Scientist: The target is a T9SS type A sorting domain-containing protein from Pontibacter, possibly just one domain of it. The binder is a nanobody, and both chains are numbered sequentially.

Target: MECYLAESVTGLPDAITLRAFPSPFDNYLQVQVTSNEEQGSVIVLYNAQGRIIRSQANTLKRGINTISLTELDLASGIYFLKVTTADQQQVLKLVSE

Starting nanobody: QVQLQESGGGLVQPGGSLRLSCAASGSVSRITMMGWYRQVPGKERELVATITRAGIIVFADSARGRFTISRGNAKNTVYLQMNNLKPEDTAVYYCWSFYKGGKSKETWGQGTQVTVSS

A model of the two together, with the target as the first chain:
């Protein structure tokens, strides 16, 4: 399986950044959230129609946080990963095969 | 620690409305997010809506356009206004919060039943 990293397109120097792999993904996705502080987050994976596929509340530690999404079993297509913290929201476009 | 108390659930006809309230007590100044999840027996809890300290709102697709989340004046109460209720909205609704710091960072209420039935 070829592994690509997907990064946030909003790119501002801010409190969090996102990476996800593999890209394209299939039944498994590893989400890396880099945070400059310990903080709460809500992580949501959406399909192209905006339907929530998975949602998860997490505590982010300072540095890199790795969150695995397994057993996804999704149709091929475009998906969006959104991470929301107290003060900001970051979105990453993903492709499933 | 933060404690959460839900209220406002009940029985309503399809097309009706309910307003859920969740009052937080304890270390409320440390709360960074509050919101609502719901659960049908035998299924996983699912997000309904969340509002952050900065006012960022996340809605489930099923809630978008029908539900509104807001905070009370004291910022330690969150409301879920549910309009045009449908039988598939029947569930136990849990208030949820996240607070920064301490031993417990995520807190859930005990739940309030919403039943939409003709």
């Amino acid at each position: 399986m070829e592994c690509y990293l997907a990064e946030s397109v909003t790119g501002l120097p801010d409190a969090i950044t996102l990476r996800a792999f593999p890209s394209p993904f299939d039944n498994y996705l590893q989400v890396q959230v880099t945070s400059n502080e310990e903080q709460g987050s809500v992580i949501v994976l959406y399909n192209a129609q905006g339907r929530i596929i998975r949602s998860q509340a997490n505590t982010l530690k300072r540095g890199i946080n790795t969150i695995s999404l397994t057993e996804l079993d999704l149709a091929s297509g475009i998906y969006f990963l959104k991470v929301t913290t107290a003060d900001q929201q970051q979105v990453l476009k993903l492709v499933s095969e | 620690q933060v404690q959460l108390q839900e209220s406002g659930g009940g029985l309503v006809q399809p097309g009706g409305s309910l307003r859920l309230s969740c009052a937080a007590s304890g270390s409320v100044s440390r709360i960074t997010m509050m919101g609502w999840y719901r659960q049908v027996p035998g299924k996983e809890r699912e997000l309904v809506a969340t509002i952050t300290r900065a006012g960022i709102i996340v809605f489930a697709d099923s809630a978008r356009g029908r539900f509104t989340i807001s905070r009370g004046n004291a910022k330690n109460t969150v409301y879920l206004q549910m309009n045009n209720l449908k039988p598939e909205d029947t569930a136990v609704y849990y208030c949820w919060s996240f607070y920064k710091g301490g031993k417990s960072k995520e807190t859930w209420g005990q739940g309030t039943q919403v039943t939409v039935s003709s």

Where does it sit?

Colleague: On several target strands and adjoining loops. Its CDR1 and CDR2 meet the target's T84 to Q88 stretch, CDR3 lies near E37 to V42 and T59, and the framework touches G50 and I52. All structures and binding effects here are computed predictions, not experimental findings.

Scientist: How does the binder mutation V58->I compare with the reference, our best design so far?

Colleague: It probably matches it. This CDR2 residue keeps the target's T84 and also reaches V42, but the extra contact brings no evident gain. Valine stays.

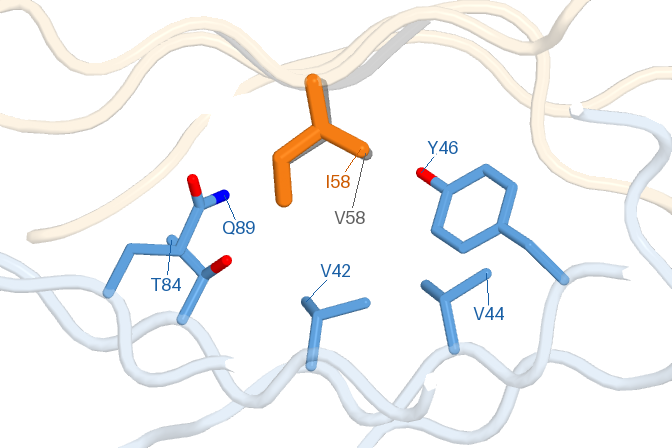
V58->I near target V42, V44, Y46, T84 and Q89, with the old side chain gray, the new one orange and target residues blue. The close-ups each come from a single predicted structure, whose polar contacts are dashed; some don't hold up in repeat predictions, and the text doesn't count them.

Scientist: Does I56->V improve binding, or is it a liability?

Colleague: It's a predicted liability. In CDR2, isoleucine rests against the target's T84, D87 and Q88. The variant has no reliable placement, so I can only infer that valine is too short there.

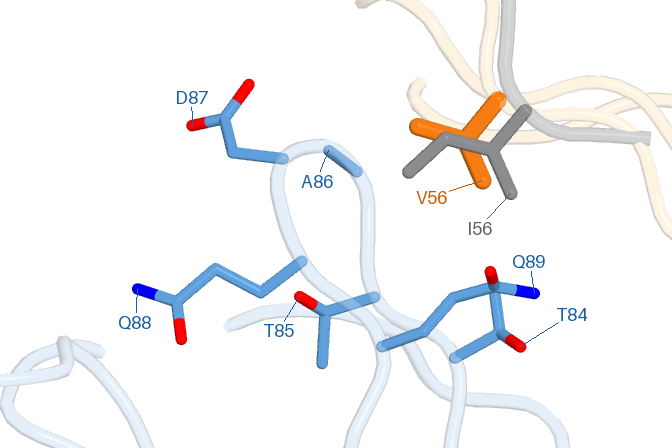
I56->V beside target T84 through Q89.

Scientist: Will T32->L let the binder engage more strongly?

Colleague: No, less strongly, by prediction. This CDR1 threonine sits against the target's A86. Leucine is bulkier and lacks the hydroxyl, and its binding arrangement is uncertain.

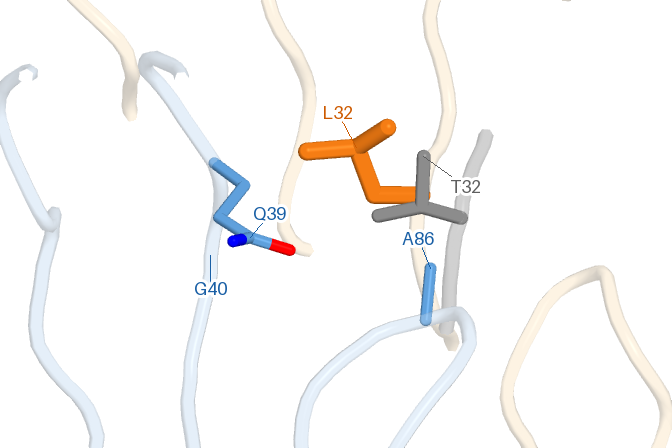
T32->L with target Q39, G40 and A86.

Scientist: Could I56->L give a tighter hold?

Colleague: Yes, a tighter hold is predicted, and this becomes the reference. Leucine touches the same target T84, D87 and Q88, so its different branching may simply fit better. Elsewhere, binder K100 gains a hydrogen bond to the target's E38 backbone, while binder R53 loses contact with target A86.

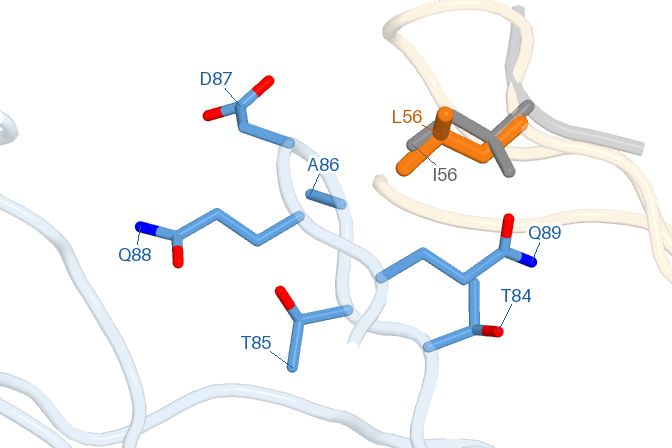
I56->L beside target T84 through Q89.

Scientist: How does T32->I fare against that reference?

Colleague: It probably underperforms by a wide margin, with no dependable bound structure. Isoleucine keeps threonine's branching but, like leucine, is larger and nonpolar. Size or the missing hydroxyl could be the problem beside target A86.

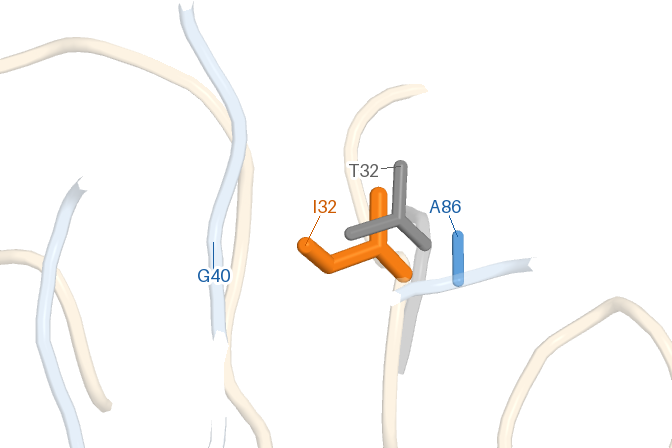
T32->I with target G40 and A86.

Scientist: Does F98->H help binding or hurt it?

Colleague: It's predicted to hurt badly. In CDR3, phenylalanine covers the target's Q39, G40 and T59. The histidine variant can't be placed with confidence; perhaps a polar ring is costly to bury there.

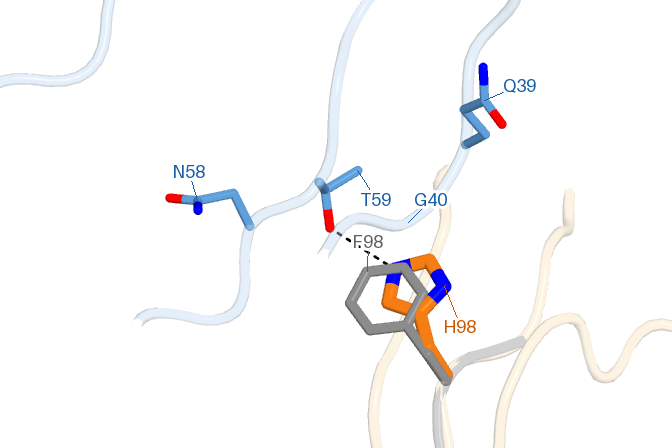
F98->H among target Q39, G40, N58 and T59.

Scientist: Will G102->Y strengthen engagement?

Colleague: No, weaker engagement is expected. Either residue at this CDR3 position only grazes the target's E38. Binder A54 loses contact with target D87, but the local contacts don't explain the decline.

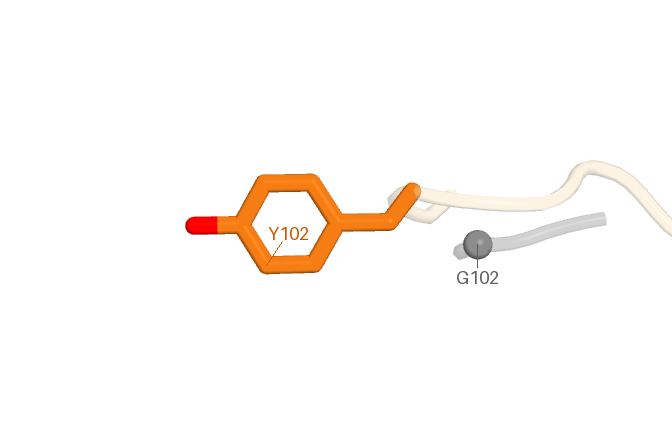
G102->Y, with no target residue close enough to draw.

Scientist: Could T32->L tighten the hold now that the binder carries L56?

Colleague: No, the predicted hold is far looser. Again no trustworthy arrangement replaces threonine's contact with target A86, so T32 stays.

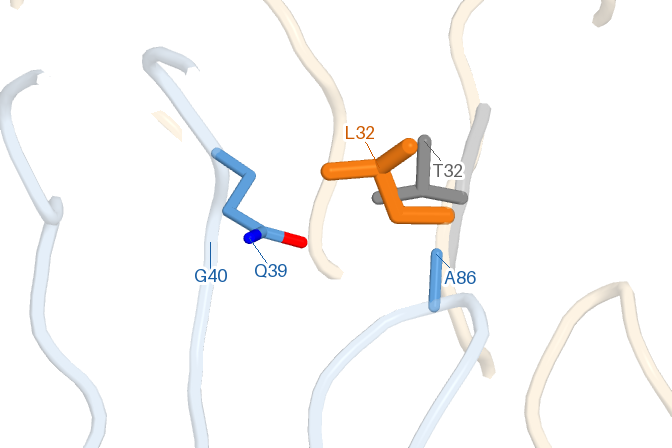
T32->L with target Q39, G40 and A86.

Scientist: How does F98->M compare with the reference?

Colleague: It probably outperforms it, and is carried forward. Methionine keeps only the target's G40, giving up Q39 and T59. However, binder S104 gains a hydrogen bond to the target's G40 backbone, and its own backbone bonds to target T59. A flexible, nonpolar side chain may let CDR3 settle more favorably.

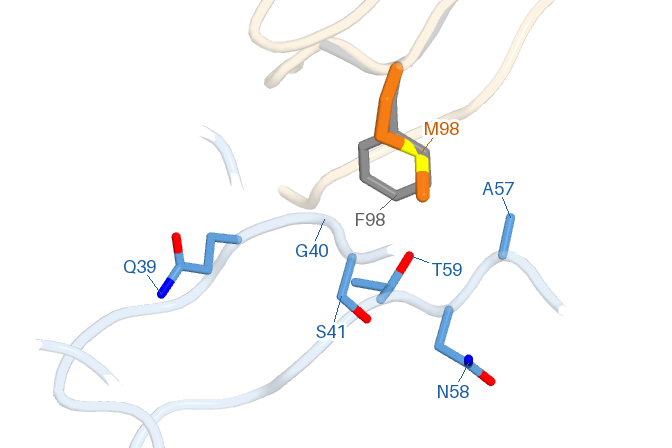
F98->M among target Q39 to S41 and A57 to T59.

Scientist: Is I57->T + S104->Y an improvement or a liability?

Colleague: It's a predicted improvement, and the new reference. In CDR2, threonine retains the backbone hydrogen bond to target Q89. In CDR3, tyrosine lies across target E38, Q39, G40 and T59, keeping the backbone bond to T59 but losing serine's bond to G40.

Binder K100 trades its hydrogen bond with target E38 for a salt bridge, binder E106 reaches target A57, and binder V58 leaves target T84. The ring's broader coverage may help, but neither mutation can be credited alone.

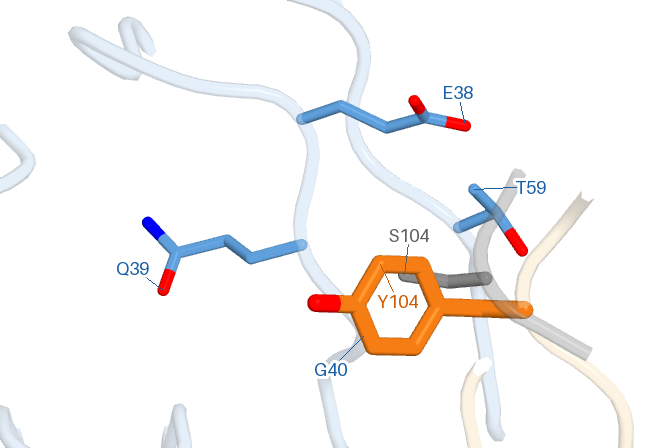
S104->Y with target E38, Q39, G40 and T59.

Scientist: Will R30->S make the binder engage more strongly?

Colleague: No, about as strongly, in the prediction. Neither residue at this CDR1 position makes lasting contact with the target, so the charge seems dispensable. The reference stands.

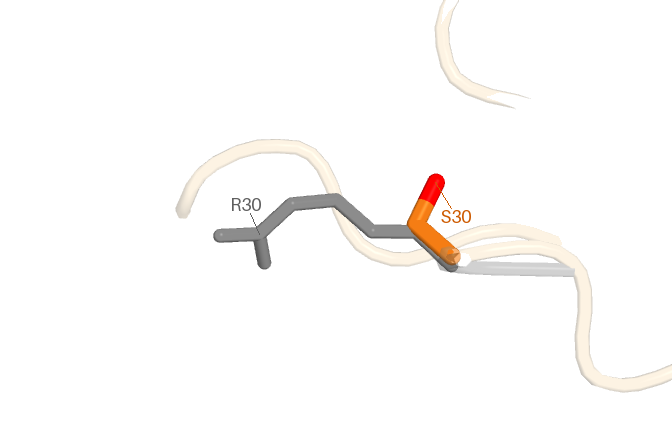
R30->S, with no target residue close enough to draw.

Scientist: Could T52->I give a firmer grip?

Colleague: No, a much looser one is predicted. This CDR2 threonine touches the target's A86 and hydrogen-bonds to its backbone. Isoleucine has no hydroxyl and adds bulk, either of which might explain why the variant finds no convincing position.

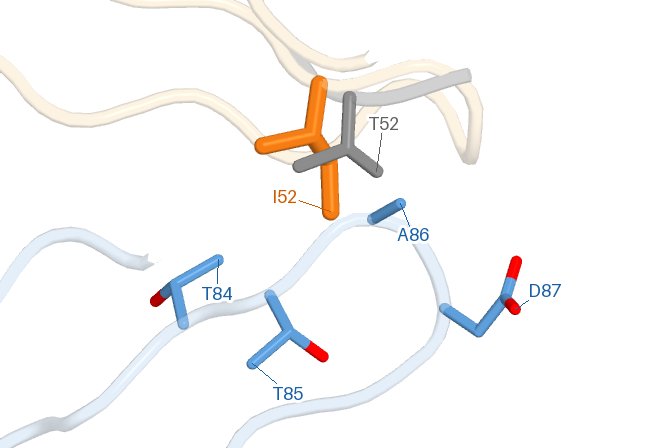
T52->I beside target T84 through D87.

Scientist: How does G102->K measure up?

Colleague: It probably matches the reference. Glycine only brushes the target's E38, and lysine makes no steady contact, so that nearby negative charge yields no salt bridge. Glycine stays.

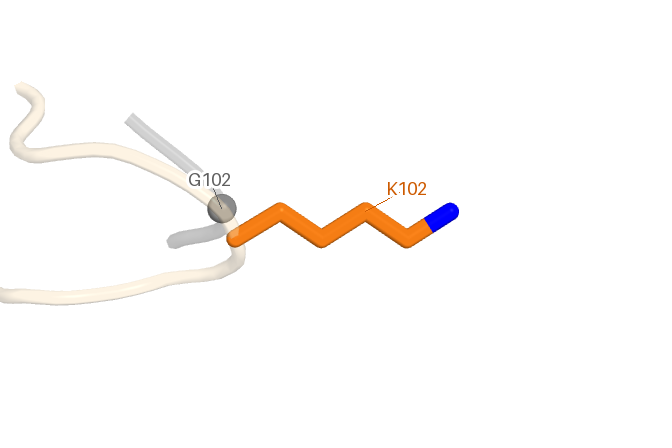
G102->K, with no target residue close enough to draw.

Scientist: Does L56->I + T57->V improve binding?

Colleague: It's a predicted liability, so we keep the reference. Leucine now touches target D87 and Q88; isoleucine adds T84 and Q89, and binder V58 regains T84. But valine at 57 loses the backbone hydrogen bond to target Q89 and hardly reaches it. The result fits the earlier preference for leucine, though the lost bond could also matter.

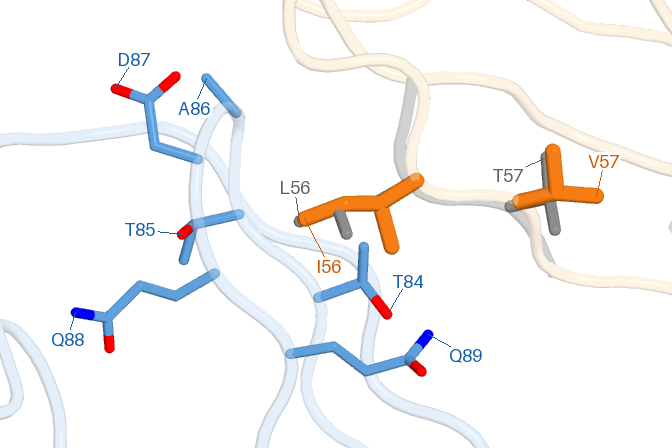
L56->I + T57->V beside target T84 through Q89.

Scientist: Will F59->L + M98->W engage the target more strongly?

Colleague: No, less strongly, as modelled. In CDR2, position 59 loses its backbone hydrogen bond to target Y46, leaving only a glancing contact. Tryptophan keeps target G40 and adds N58, but binder Y104 loses its backbone bond to target T59, and binder E106 leaves target A57. The large ring may crowd CDR3, although either mutation could be responsible.

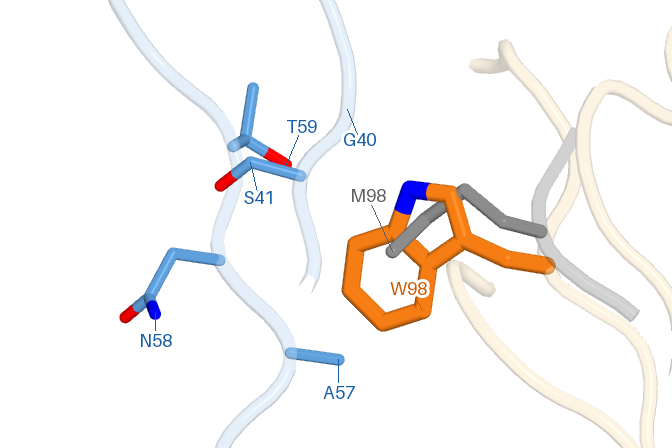
M98->W among target G40, S41 and A57 to T59.

Scientist: Could Y104->F tighten the hold?

Colleague: No, the predicted hold stays similar. Phenylalanine covers the same target E38, Q39, G40 and T59, though without the backbone bond to T59. That suggests neither this bond nor the hydroxyl is essential. Tyrosine is retained.

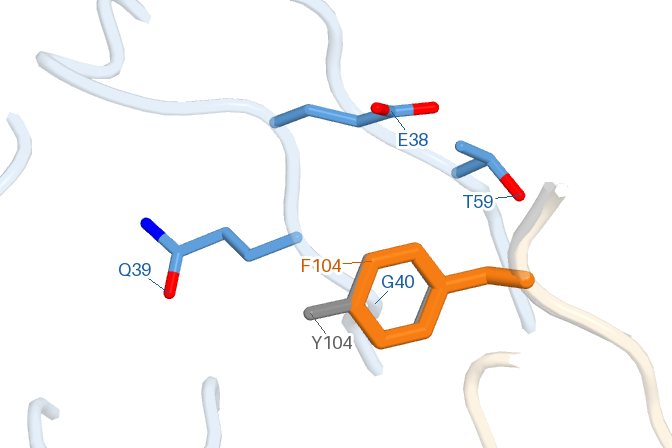
Y104->F with target E38, Q39, G40 and T59.

Scientist: How does G102->Y compare on the current reference?

Colleague: It probably matches it, so glycine remains. Tyrosine makes no persistent contact in place of glycine's faint one with target E38. Its earlier penalty apparently depends on the surrounding sequence.

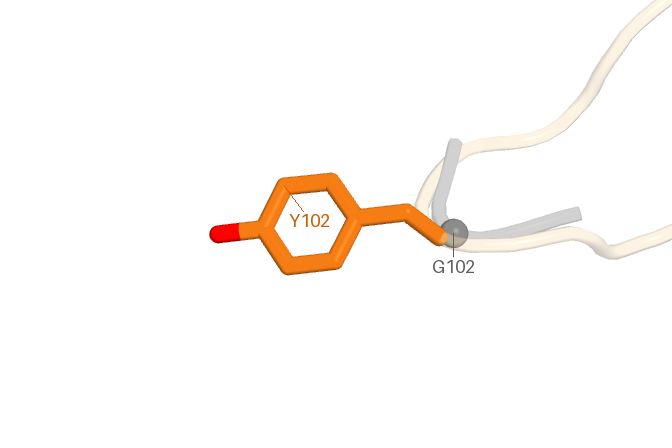
G102->Y, with no target residue close enough to draw.

Scientist: Which design is best overall?

Colleague: The one carrying I56->L + I57->T + F98->M + S104->Y. It is predicted to bind far better than the starting nanobody, with moderate confidence in the interface.

Final sequence: QVQLQESGGGLVQPGGSLRLSCAASGSVSRITMMGWYRQVPGKERELVATITRAGLTVFADSARGRFTISRGNAKNTVYLQMNNLKPEDTAVYYCWSMYKGGKYKETWGQGTQVTVSS

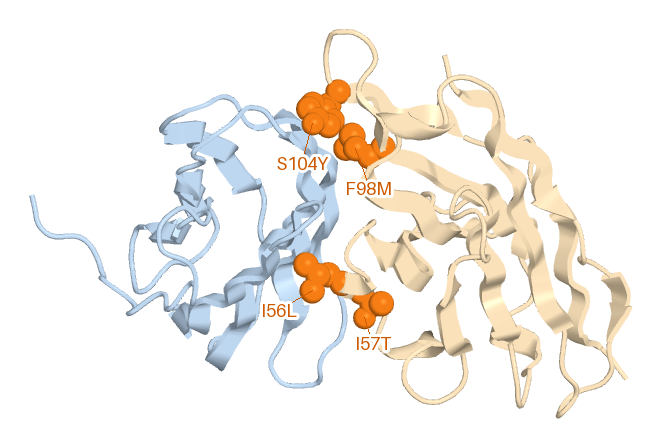
The final complex, with the target pale blue, the binder pale orange and side chains that differ from the start as orange spheres.

Scientist: So what does this target want from a binder?

Colleague: Around its A86 and D87 loop, the predictions favor small, polar threonines at binder 32 and 52, the latter hydrogen-bonding to the target backbone. Leucine is preferred at binder 56, against target D87 and Q88. Binder R53 supplies a salt bridge to target D87, and the backbones of binder A54, T57 and F59 bond to target A86, Q89 and Y46, though their separate contributions are untested.

Along the target's E38 to G40 stretch, the predictions favor flexible, nonpolar methionine at binder 98. The best design also has binder K100 paired with target E38 and an aromatic ring at 104, where tyrosine and phenylalanine serve about equally.

They argue against larger hydrophobic residues at binder 32 or 52, valine at 56 and histidine at 98, and against the paired mutations that lose the backbone bonds at 57 or 59. The substitutions at binder 30, 58 and 102 offer no predicted gain, and extra contacts alone don't make a better design.